# Side-chain swaps in a minibinder against an Acinetobacter DUF4468 protein

The target is a DUF4468 domain-containing protein from Acinetobacter, possibly just one domain of it: MRKKNYLYFLFLMLITANNVSASEDQLSTLILKVNAKSSSNAEIDLMENKLIERASWKIKCQYKVFEDMKACIMSKGPISILHVNNQYIVNIGEKQLKNNPVFIHIDNKEILQEREGLFRNSSELIKQFKRGNYAFTRFYNNKKQLIENKVSLNGFTDAFNDMEVQFSKLGNDKNYSF

The starting design is a minibinder of 71 residues: VIVRREGDFLVVRYLVKPPGAKKPRFVIAIYSYKNRTAQFWYHDDDEDDPDAEVSEADQAVGRRIIAEALQ

Predicted structure:
Amino acid sequence: MRKKNYLYFLFLMLITANNVSASEDQLSTLILKVNAKSSSNAEIDLMENKLIERASWKIKCQYKVFEDMKACIMSKGPISILHVNNQYIVNIGEKQLKNNPVFIHIDNKEILQEREGLFRNSSELIKQFKRGNYAFTRFYNNKKQLIENKVSLNGFTDAFNDMEVQFSKLGNDKNYSF
Amino acid sequence: VIVRREGDFLVVRYLVKPPGAKKPRFVIAIYSYKNRTAQFWYHDDDEDDPDAEVSEADQAVGRRIIAEALQ
């Protein structure tokens, strides 16, 4: 009947119009996303490189609850940064020869040295790591062989910030050490 | 073995050979004079166990080194 036919006709018109419009909008959106994704391949590659660079730095944290001692280490090759309680320690070298210097310079900056690779100006050296591209290290190992390394500092700042976040969370999770 | 004071800490670096291990492992230990305790990490390039905790036997080696240095 006329009222019944009106409602059925209006219902069909709304369904078909919405379905056709929605399908075309959905297809157009998918085409735009595919094109945008293709045009942003450089951004995707940059993000993947940043993740790889960050992952090249190992981070390990511990909290000794009864002694109230918080510590984290971040490391790559011969370079280790320790955050212990309220202090930073920069340690450079691996199986190096006792009583011998370890040398480091970052990019084209001055060569620094410290006996056995414990660097006293750690906050300044960390600042150079954050700003630099490569650290060059030189030391004798315990077999008296000269060891030289070129260490990429890409991802250092991200890793350092991640270590600081992990350090601030110590005592709030299950990563206790006794 | 390397033992060096850095401010409020004694930094100790040593090698251990755990039972059954094919190669020595490198340990970094940090003793805090303030807290009168140490923490230990394996520090080597092997990625097989990035979160491995230093065994009690390997910590005992470091504690002996620390005790001798504190005398």
């Amino acid at each position: 009947m006329r009222k019944k036919n009106y409602l059925y006709f209006l219902f069909l018109m709304l369904i078909t119009a919405n379905n056709v419009s929605a399908s075309e909008d959905q297809l157009s959106t998918l085409i735009l996303k595919v094109n945008a994704k293709s045009s942003s391949n450089a951004e995707i590659d940059l993000m993947e490189n940043k993740l790889i660079e960050r992952a090249s730095w190992k981070i390990k944290c511990q909290y000794k609850v009864f002694e109230d001692m918080k510590a984290c280490i971040m490391s790559k090759g011969p370079i280790s940064i320790l955050h212990v309680n309220n202090q930073y320690i920069v340690n450079i070298g691996e199986k190096q020869l006792k009583n011998n210097p370890v040398f480091i310079h970052i990019d084209n900056k001055e060569i620094l040295q410290e006996r056995e690779g414990l660097f006293r100006n750690s906050s300044e050296l960390i600042k150079q790591f954050k700003r630099g591209n490569y650290a060059f290290t030189r030391f004798y190992n315990n077999k008296k062989q000269l060891i030289e390394n070129k260490v990429s500092l890409n991802g250092f700042t991200d890793a350092f910030n991640d270590m600081e976040v992990q350090f601030s969370k110590l005592g709030n999770d299950k990563n206790y050490s006794f | 073995v390397i033992v060096r004071r850095e401010g409020d800490f004694l930094v100790v670096r040593y090698l251990v050979k755990p039972p059954g291990a094919k190669k020595p492992r490198f340990v970094i230990a940090i003793y805090s004079y303030k807290n009168r305790t140490a923490q230990f990490w394996y520090h080597d390039d092997d990625e097989d166990d990035p979160d491995a905790e230093v065994s009690e036997a390997d910590q005992a080696v470091g504690r002996r080194i620390i005790a001798e240095a504190l005398q």

The site lies mostly on the target's strands. It combines a nonpolar surface (Met69, Ile73, Leu82, Val84, Ile89 and the loop residue Leu118) with a polar stretch from Lys60 to Lys64 and charged loops bearing Glu94, Lys95, Glu116 and Arg120. The binder meets it with four strands and their loops.

All structures and outcomes here are computational predictions, with no assay behind them. Each variant is compared with its parent, the best design up to that point.

## Arg4 to Pro

Would swapping Arg4 to Pro, in the binder's first strand, hurt how it sticks to the target?

Result: Yes, it's predicted to hurt badly. Arg4 hydrogen-bonds to the backbone of target Arg115 and rests against target Leu118, whereas the proline variant cannot be placed reliably on the target. Proline lacks a backbone NH and restricts the chain, so it may distort the strand. The parent stays.

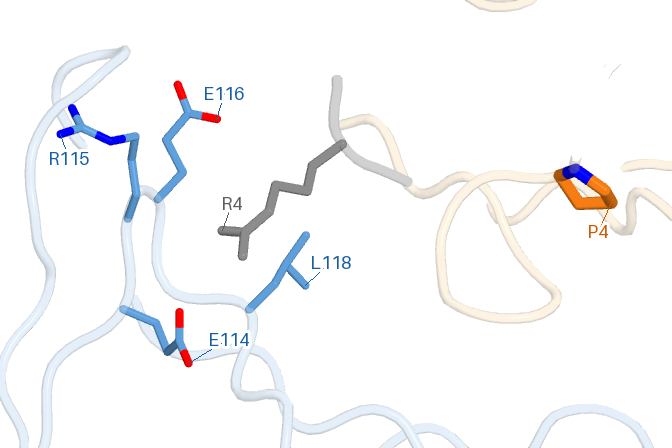
Arg4 to Pro, laid onto the parent's pose near target Arg115, Glu116 and Leu118, with the old side chain gray, the new one orange and target residues blue. Only one of the repeated predictions is pictured each time, with dashes for its possible hydrogen bonds; only those that persist from model to model count as bonds in the text.

## Phe9 to Leu

How is the thermodynamic favorability of binding affected by Phe9 to Leu, in the binder's second strand?

Result: It is predicted to go up. Both side chains lie against target Val84, Gln87 and Ile89. Since the partners are the same, the smaller, more flexible leucine may simply fit this patch better than a flat ring. Leu9 is carried forward.

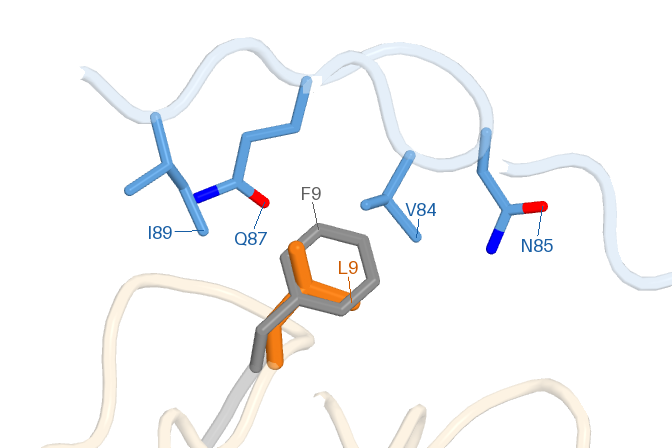
Phe9 to Leu, with target Val84, Asn85, Gln87 and Ile89.

## Ala38 to Gln

What happens to binding in the Ala38 to Gln variant, altered in the binder's fourth strand?

Result: It likely drops sharply. The backbone of Ala38 hydrogen-bonds to target Lys64, but with glutamine no dependable bound arrangement emerges. Perhaps a long polar side chain cannot be housed without shifting the strand. Ala38 stays.

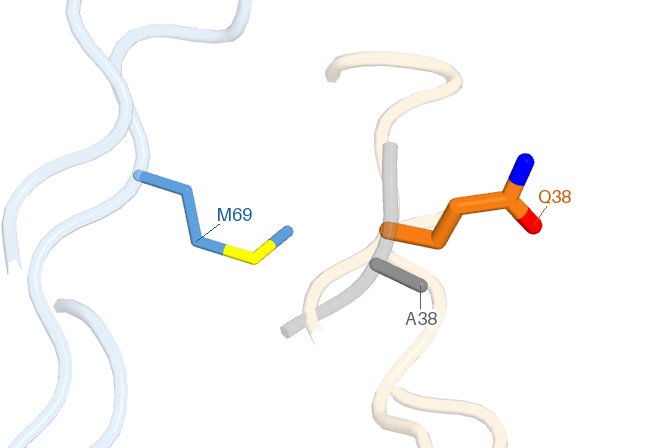
Ala38 to Gln, with target Met69.

## Trp41 to Ala

Would Trp41 to Ala, in the fourth strand, hurt the binder's hold on the target?

Result: Yes, a large loss is predicted. The tryptophan spreads across target Lys60, Gln62, Ala71, Ile73 and Leu82, while the alanine variant has no convincing docked position. A methyl group presumably cannot replace the surface buried by that broad ring. Trp41 is kept.

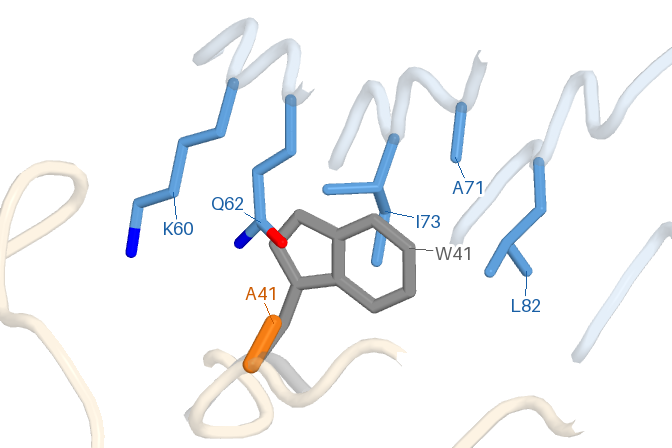
Trp41 to Ala, laid onto the parent's pose, with target Lys60, Gln62, Ala71, Ile73 and Leu82.

## Asp51 to Gln

How does Asp51 to Gln, in a binder loop, affect the favorability of binding?

Result: It is essentially unaffected in the prediction. Asp51 only grazes target Lys60. Gln51 makes a backbone hydrogen bond to that lysine, and binder Gln39 gains a hydrogen bond to target Gln62. Such bonds may add little when they replace bonds to water. The swap is not adopted.

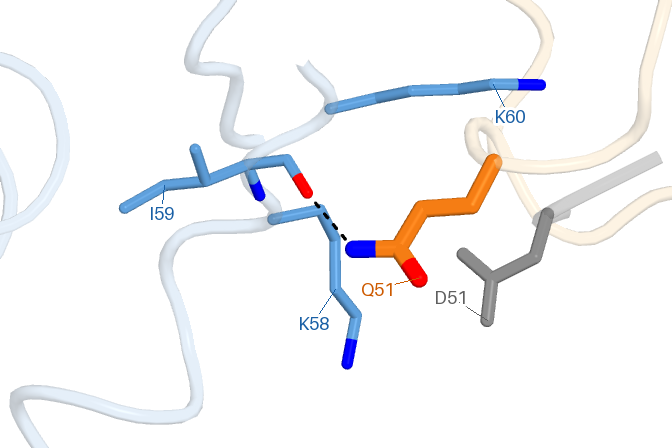
Asp51 to Gln, with target Lys58, Ile59 and Lys60.

## Val11 to Ala

What happens to binding with Val11 to Ala, in the binder's second strand?

Result: It likely goes down. Alanine still touches target Leu118, as valine does, but elsewhere binder Thr37 stops resting against target Lys64. Valine offers more nonpolar surface and favors strand geometry more strongly, and either could account for the loss. Val11 stays.

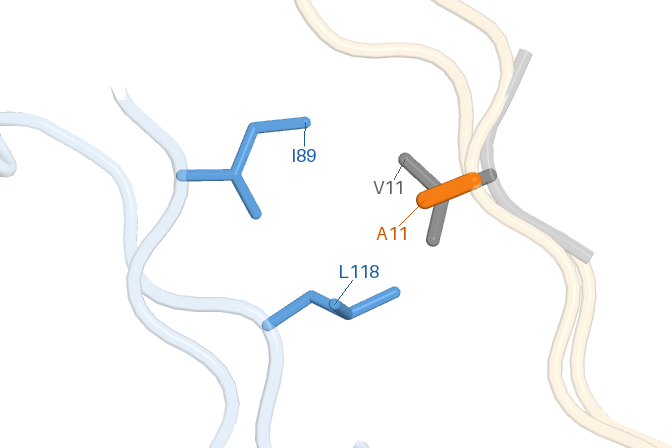
Val11 to Ala, with target Ile89 and Leu118.

## Asp8 to Arg

Would Asp8 to Arg, in the loop between the binder's first two strands, hurt binding?

Result: Yes, it's predicted to hurt a great deal. Both residues merely brush target Gln87, so the contacts do not explain the drop. Aspartate often stabilizes tight turns, which makes an effect on the binder's own shape possible. Asp8 is kept.

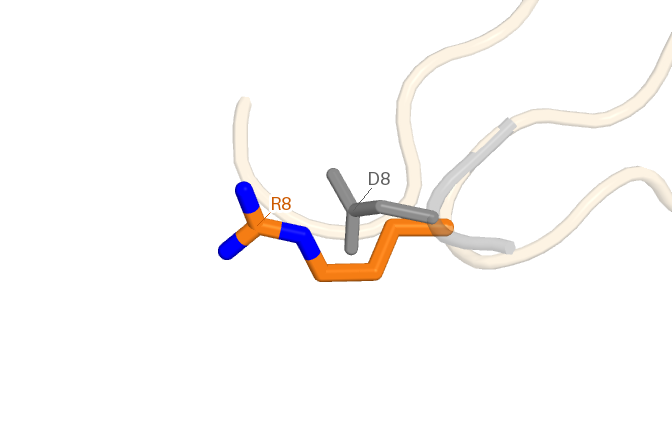
Asp8 to Arg, with no target residue near enough to be drawn.

## Arg4 to Leu

How is the favorability of binding affected by Arg4 to Leu, in the binder's first strand?

Result: It is predicted to fall steeply. In this parent, Arg4 forms a salt bridge with target Glu116, leans on target Leu118 and hydrogen-bonds to the backbone of target Arg115, despite their like charges. With leucine, the binder's placement becomes uncertain. These charged surroundings seem to call for a polar side chain. The parent stands.

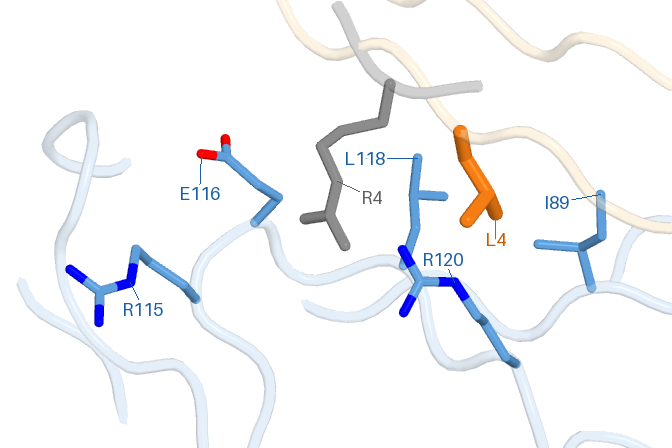
Arg4 to Leu, with target Arg115, Glu116, Leu118 and Arg120.

## Pro50 to Gln

What happens to binding in the Pro50 to Gln variant, altered in the loop after the binder's fourth strand?

Result: It likely stays put. The backbone hydrogen bond from Pro50 to target Lys60 gives way to glancing contacts with target Lys58 and Ser75. Neither that bond nor proline's rigidity appears essential. The parent is unchanged.

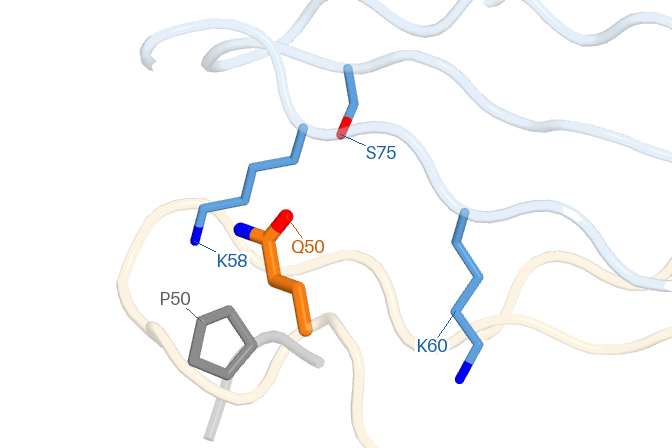
Pro50 to Gln, with target Lys58, Lys60 and Ser75.

## Ser32 to Glu

Would Ser32 to Glu, in the third strand, hurt how this binder sticks?

Result: Yes, the predicted harm is large. Glutamate keeps serine's contact with target Met69 and adds a hydrogen bond to target Asn85. However, binder Asn35 loses its contact with Met69 and its bond to the backbone of target Asp68, and binder Arg63 comes near the similarly charged target Lys64.

The longer, charged side chain may unsettle its neighbors at a cost that outweighs the new bonds, including one from binder Arg4 to the backbone of target Leu118. Ser32 stays.

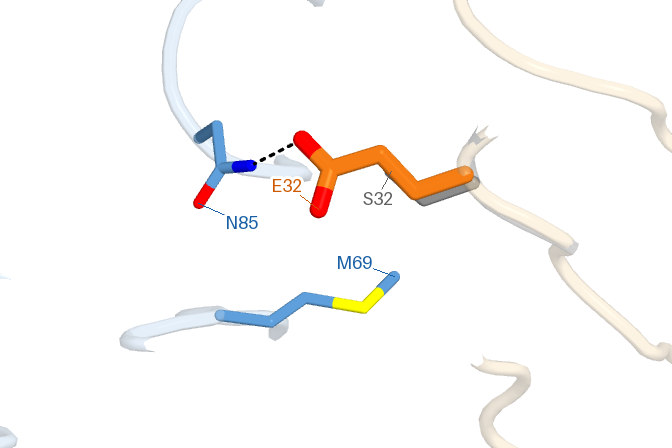
Ser32 to Glu, with target Met69 and Asn85.

## Arg4 to Glu

How does Arg4 to Glu, a charge reversal in the binder's first strand, affect the favorability of binding?

Result: It is predicted to remain about the same. The bond to the backbone of target Arg115 goes, and target Glu116 turns from a salt-bridge partner into a like-charged neighbor. Yet Glu4 still touches target Leu118, and both it and binder Glu6 form salt bridges with target Arg120.

Either charge can find a partner here, which may explain why glutamate is tolerated while leucine and proline are not. The parent keeps Arg4.

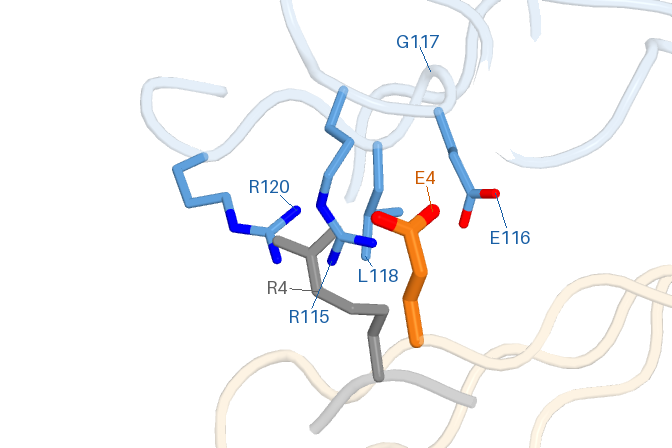
Arg4 to Glu, with target Arg115, Glu116, Leu118 and Arg120.

## His43 to Gln

What happens to binding with His43 to Gln, just beyond the binder's fourth strand?

Result: It likely changes little. His43 hydrogen-bonds to target Ser80, whereas glutamine only skims target Ser80, Asn91, Gly93 and Glu94. The histidine's bond therefore seems to contribute little. The swap is not carried forward.

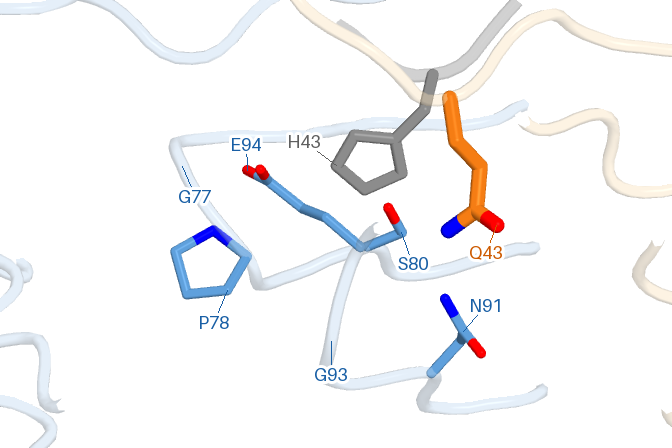
His43 to Gln, with target Ser80, Asn91, Gly93 and Glu94.

## Glu6 to Met

Would Glu6 to Met, in the first strand, hurt the binder's grip?

Result: No, it is actually predicted to help. Methionine keeps the backbone hydrogen bond that Glu6 makes to target Gln87 and also settles against target Ile89, Leu118 and Arg120. Its flexible, nonpolar chain probably covers a patch where a carboxylate would be costly to bury. This variant, with Leu9 and Met6, becomes the parent.

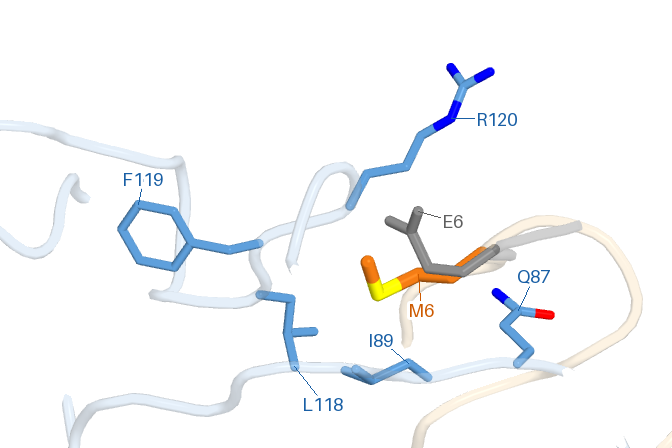
Glu6 to Met, with target Gln87, Ile89, Leu118 and Arg120.

## Gly7 to Ala

How is the favorability of binding affected by Gly7 to Ala, in the loop joining the binder's first two strands?

Result: It is predicted to go down sharply. Gly7 has only a faint contact with target Gln87, yet the alanine variant yields no trustworthy complex. Glycine can adopt backbone angles that strain other residues, and this turn may depend on them. Gly7 stays.

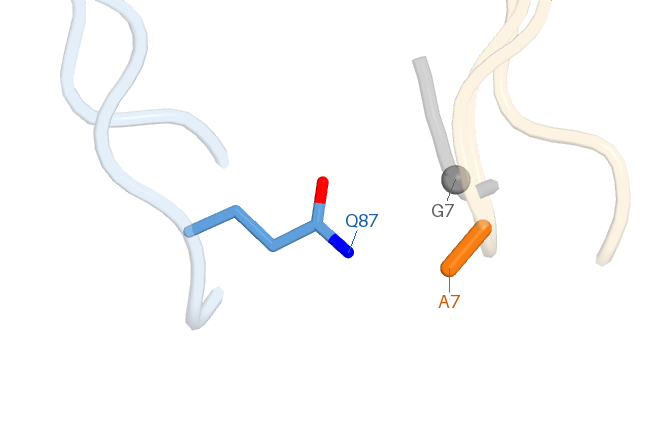
Gly7 to Ala, with target Gln87.

## Phe40 to Ile

What happens to binding with Phe40 to Ile, in the binder's fourth strand?

Result: It likely holds level. Phe40 hydrogen-bonds through its backbone to target Gln62, while isoleucine makes no lasting target contact. Nearby, binder Gln39 gains contact with target Ala71, and binder Trp41 trades target Gln62 for Cys72. These adjustments may offset the loss, and the ring itself appears dispensable. The parent is retained.

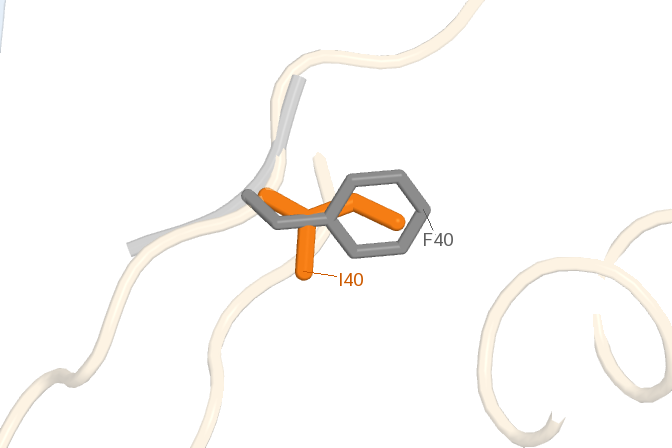
Phe40 to Ile, with the parent laid onto the variant's pose and no target residue close enough to be drawn.

## Phe26 to Glu

Would Phe26 to Glu, in the binder's third strand, hurt binding?

Result: No, binding is expected to improve. Both side chains lie along target Lys95, but glutamate also hydrogen-bonds to its backbone, and binder Pro24 gains a backbone hydrogen bond to the same lysine. An acidic group plausibly suits this polar loop better than a ring with no conventional hydrogen-bond acceptor. Glu26 joins the parent.

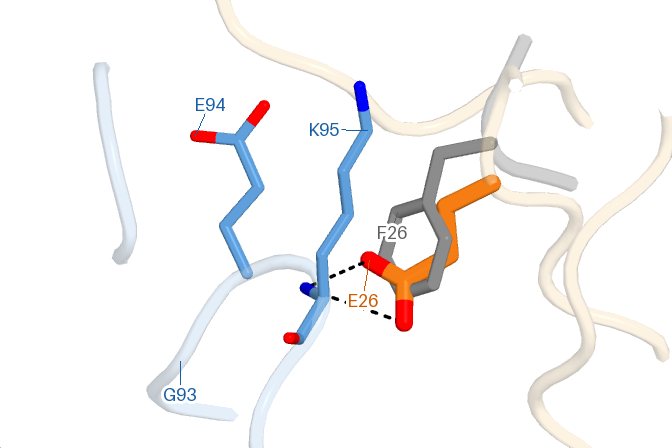
Phe26 to Glu, with target Gly93, Glu94 and Lys95.

## Asn35 to Gln

How does Asn35 to Gln, between the binder's third and fourth strands, affect the favorability of binding?

Result: No real change is predicted. Glutamine loses the hydrogen bond to the backbone of target Glu67 but keeps those to target Asn85 and the Asp68 backbone, along with the contact with target Met69. The longer amide seems to do much the same job. Asn35 stays.

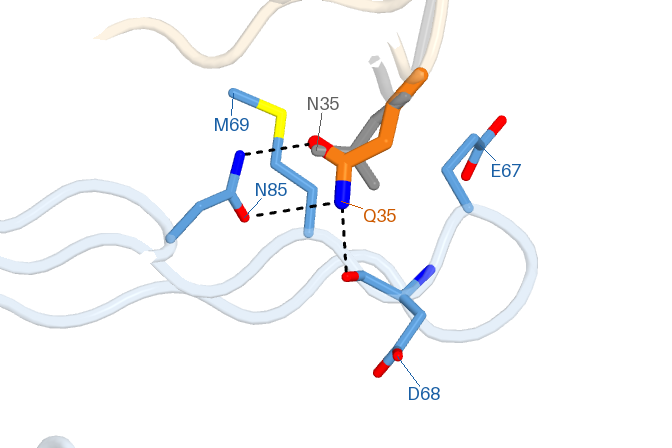
Asn35 to Gln, with target Glu67, Asp68, Met69 and Asn85.

## The resulting design

The best design combines Phe9 to Leu, Glu6 to Met and Phe26 to Glu. It is predicted to bind far better than the start, and its interface is modelled with confidence.

Its sequence is: VIVRRMGDLLVVRYLVKPPGAKKPREVIAIYSYKNRTAQFWYHDDDEDDPDAEVSEADQAVGRRIIAEALQ

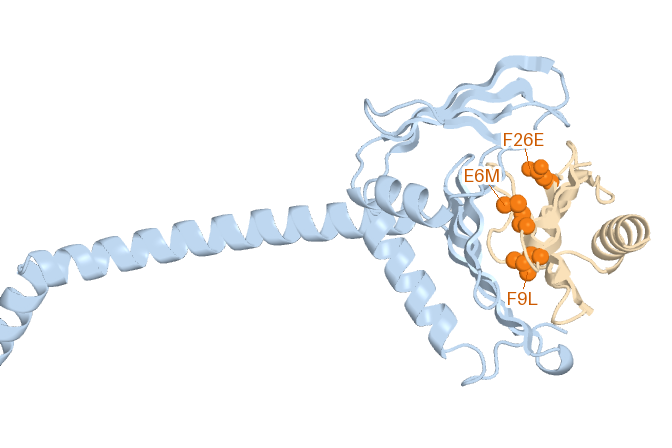
The whole final complex, with the target pale blue, the binder pale orange and side chains that differ from the start as orange spheres.

## What this target wants from a binder

The predictions favor nonpolar cover for the target's Val84, Ile89 and Leu118, supplied by binder Met6, Leu9 and Val11, and a broad ring at binder position 41 over target Ala71 and Ile73. Binder Arg13, Ile28, Ile30, Thr37 and Gln39 also line the modelled interface, though no swap tests them.

Near the target's charged loops, the predictions favor polar binder residues: glutamate at position 26 beside target Lys95, and arginine or glutamate at position 4. Binder positions 35, 40, 43, 50 and 51 each tolerate the one alternative tried.

On the binder, the predictions argue against proline or leucine at 4, against shrinking Val11 or Trp41 to alanine, and against replacing the small Ser32 and Ala38 with long polar side chains. They also favor leaving the Gly7 and Asp8 turn alone, even though it has little contact with the target.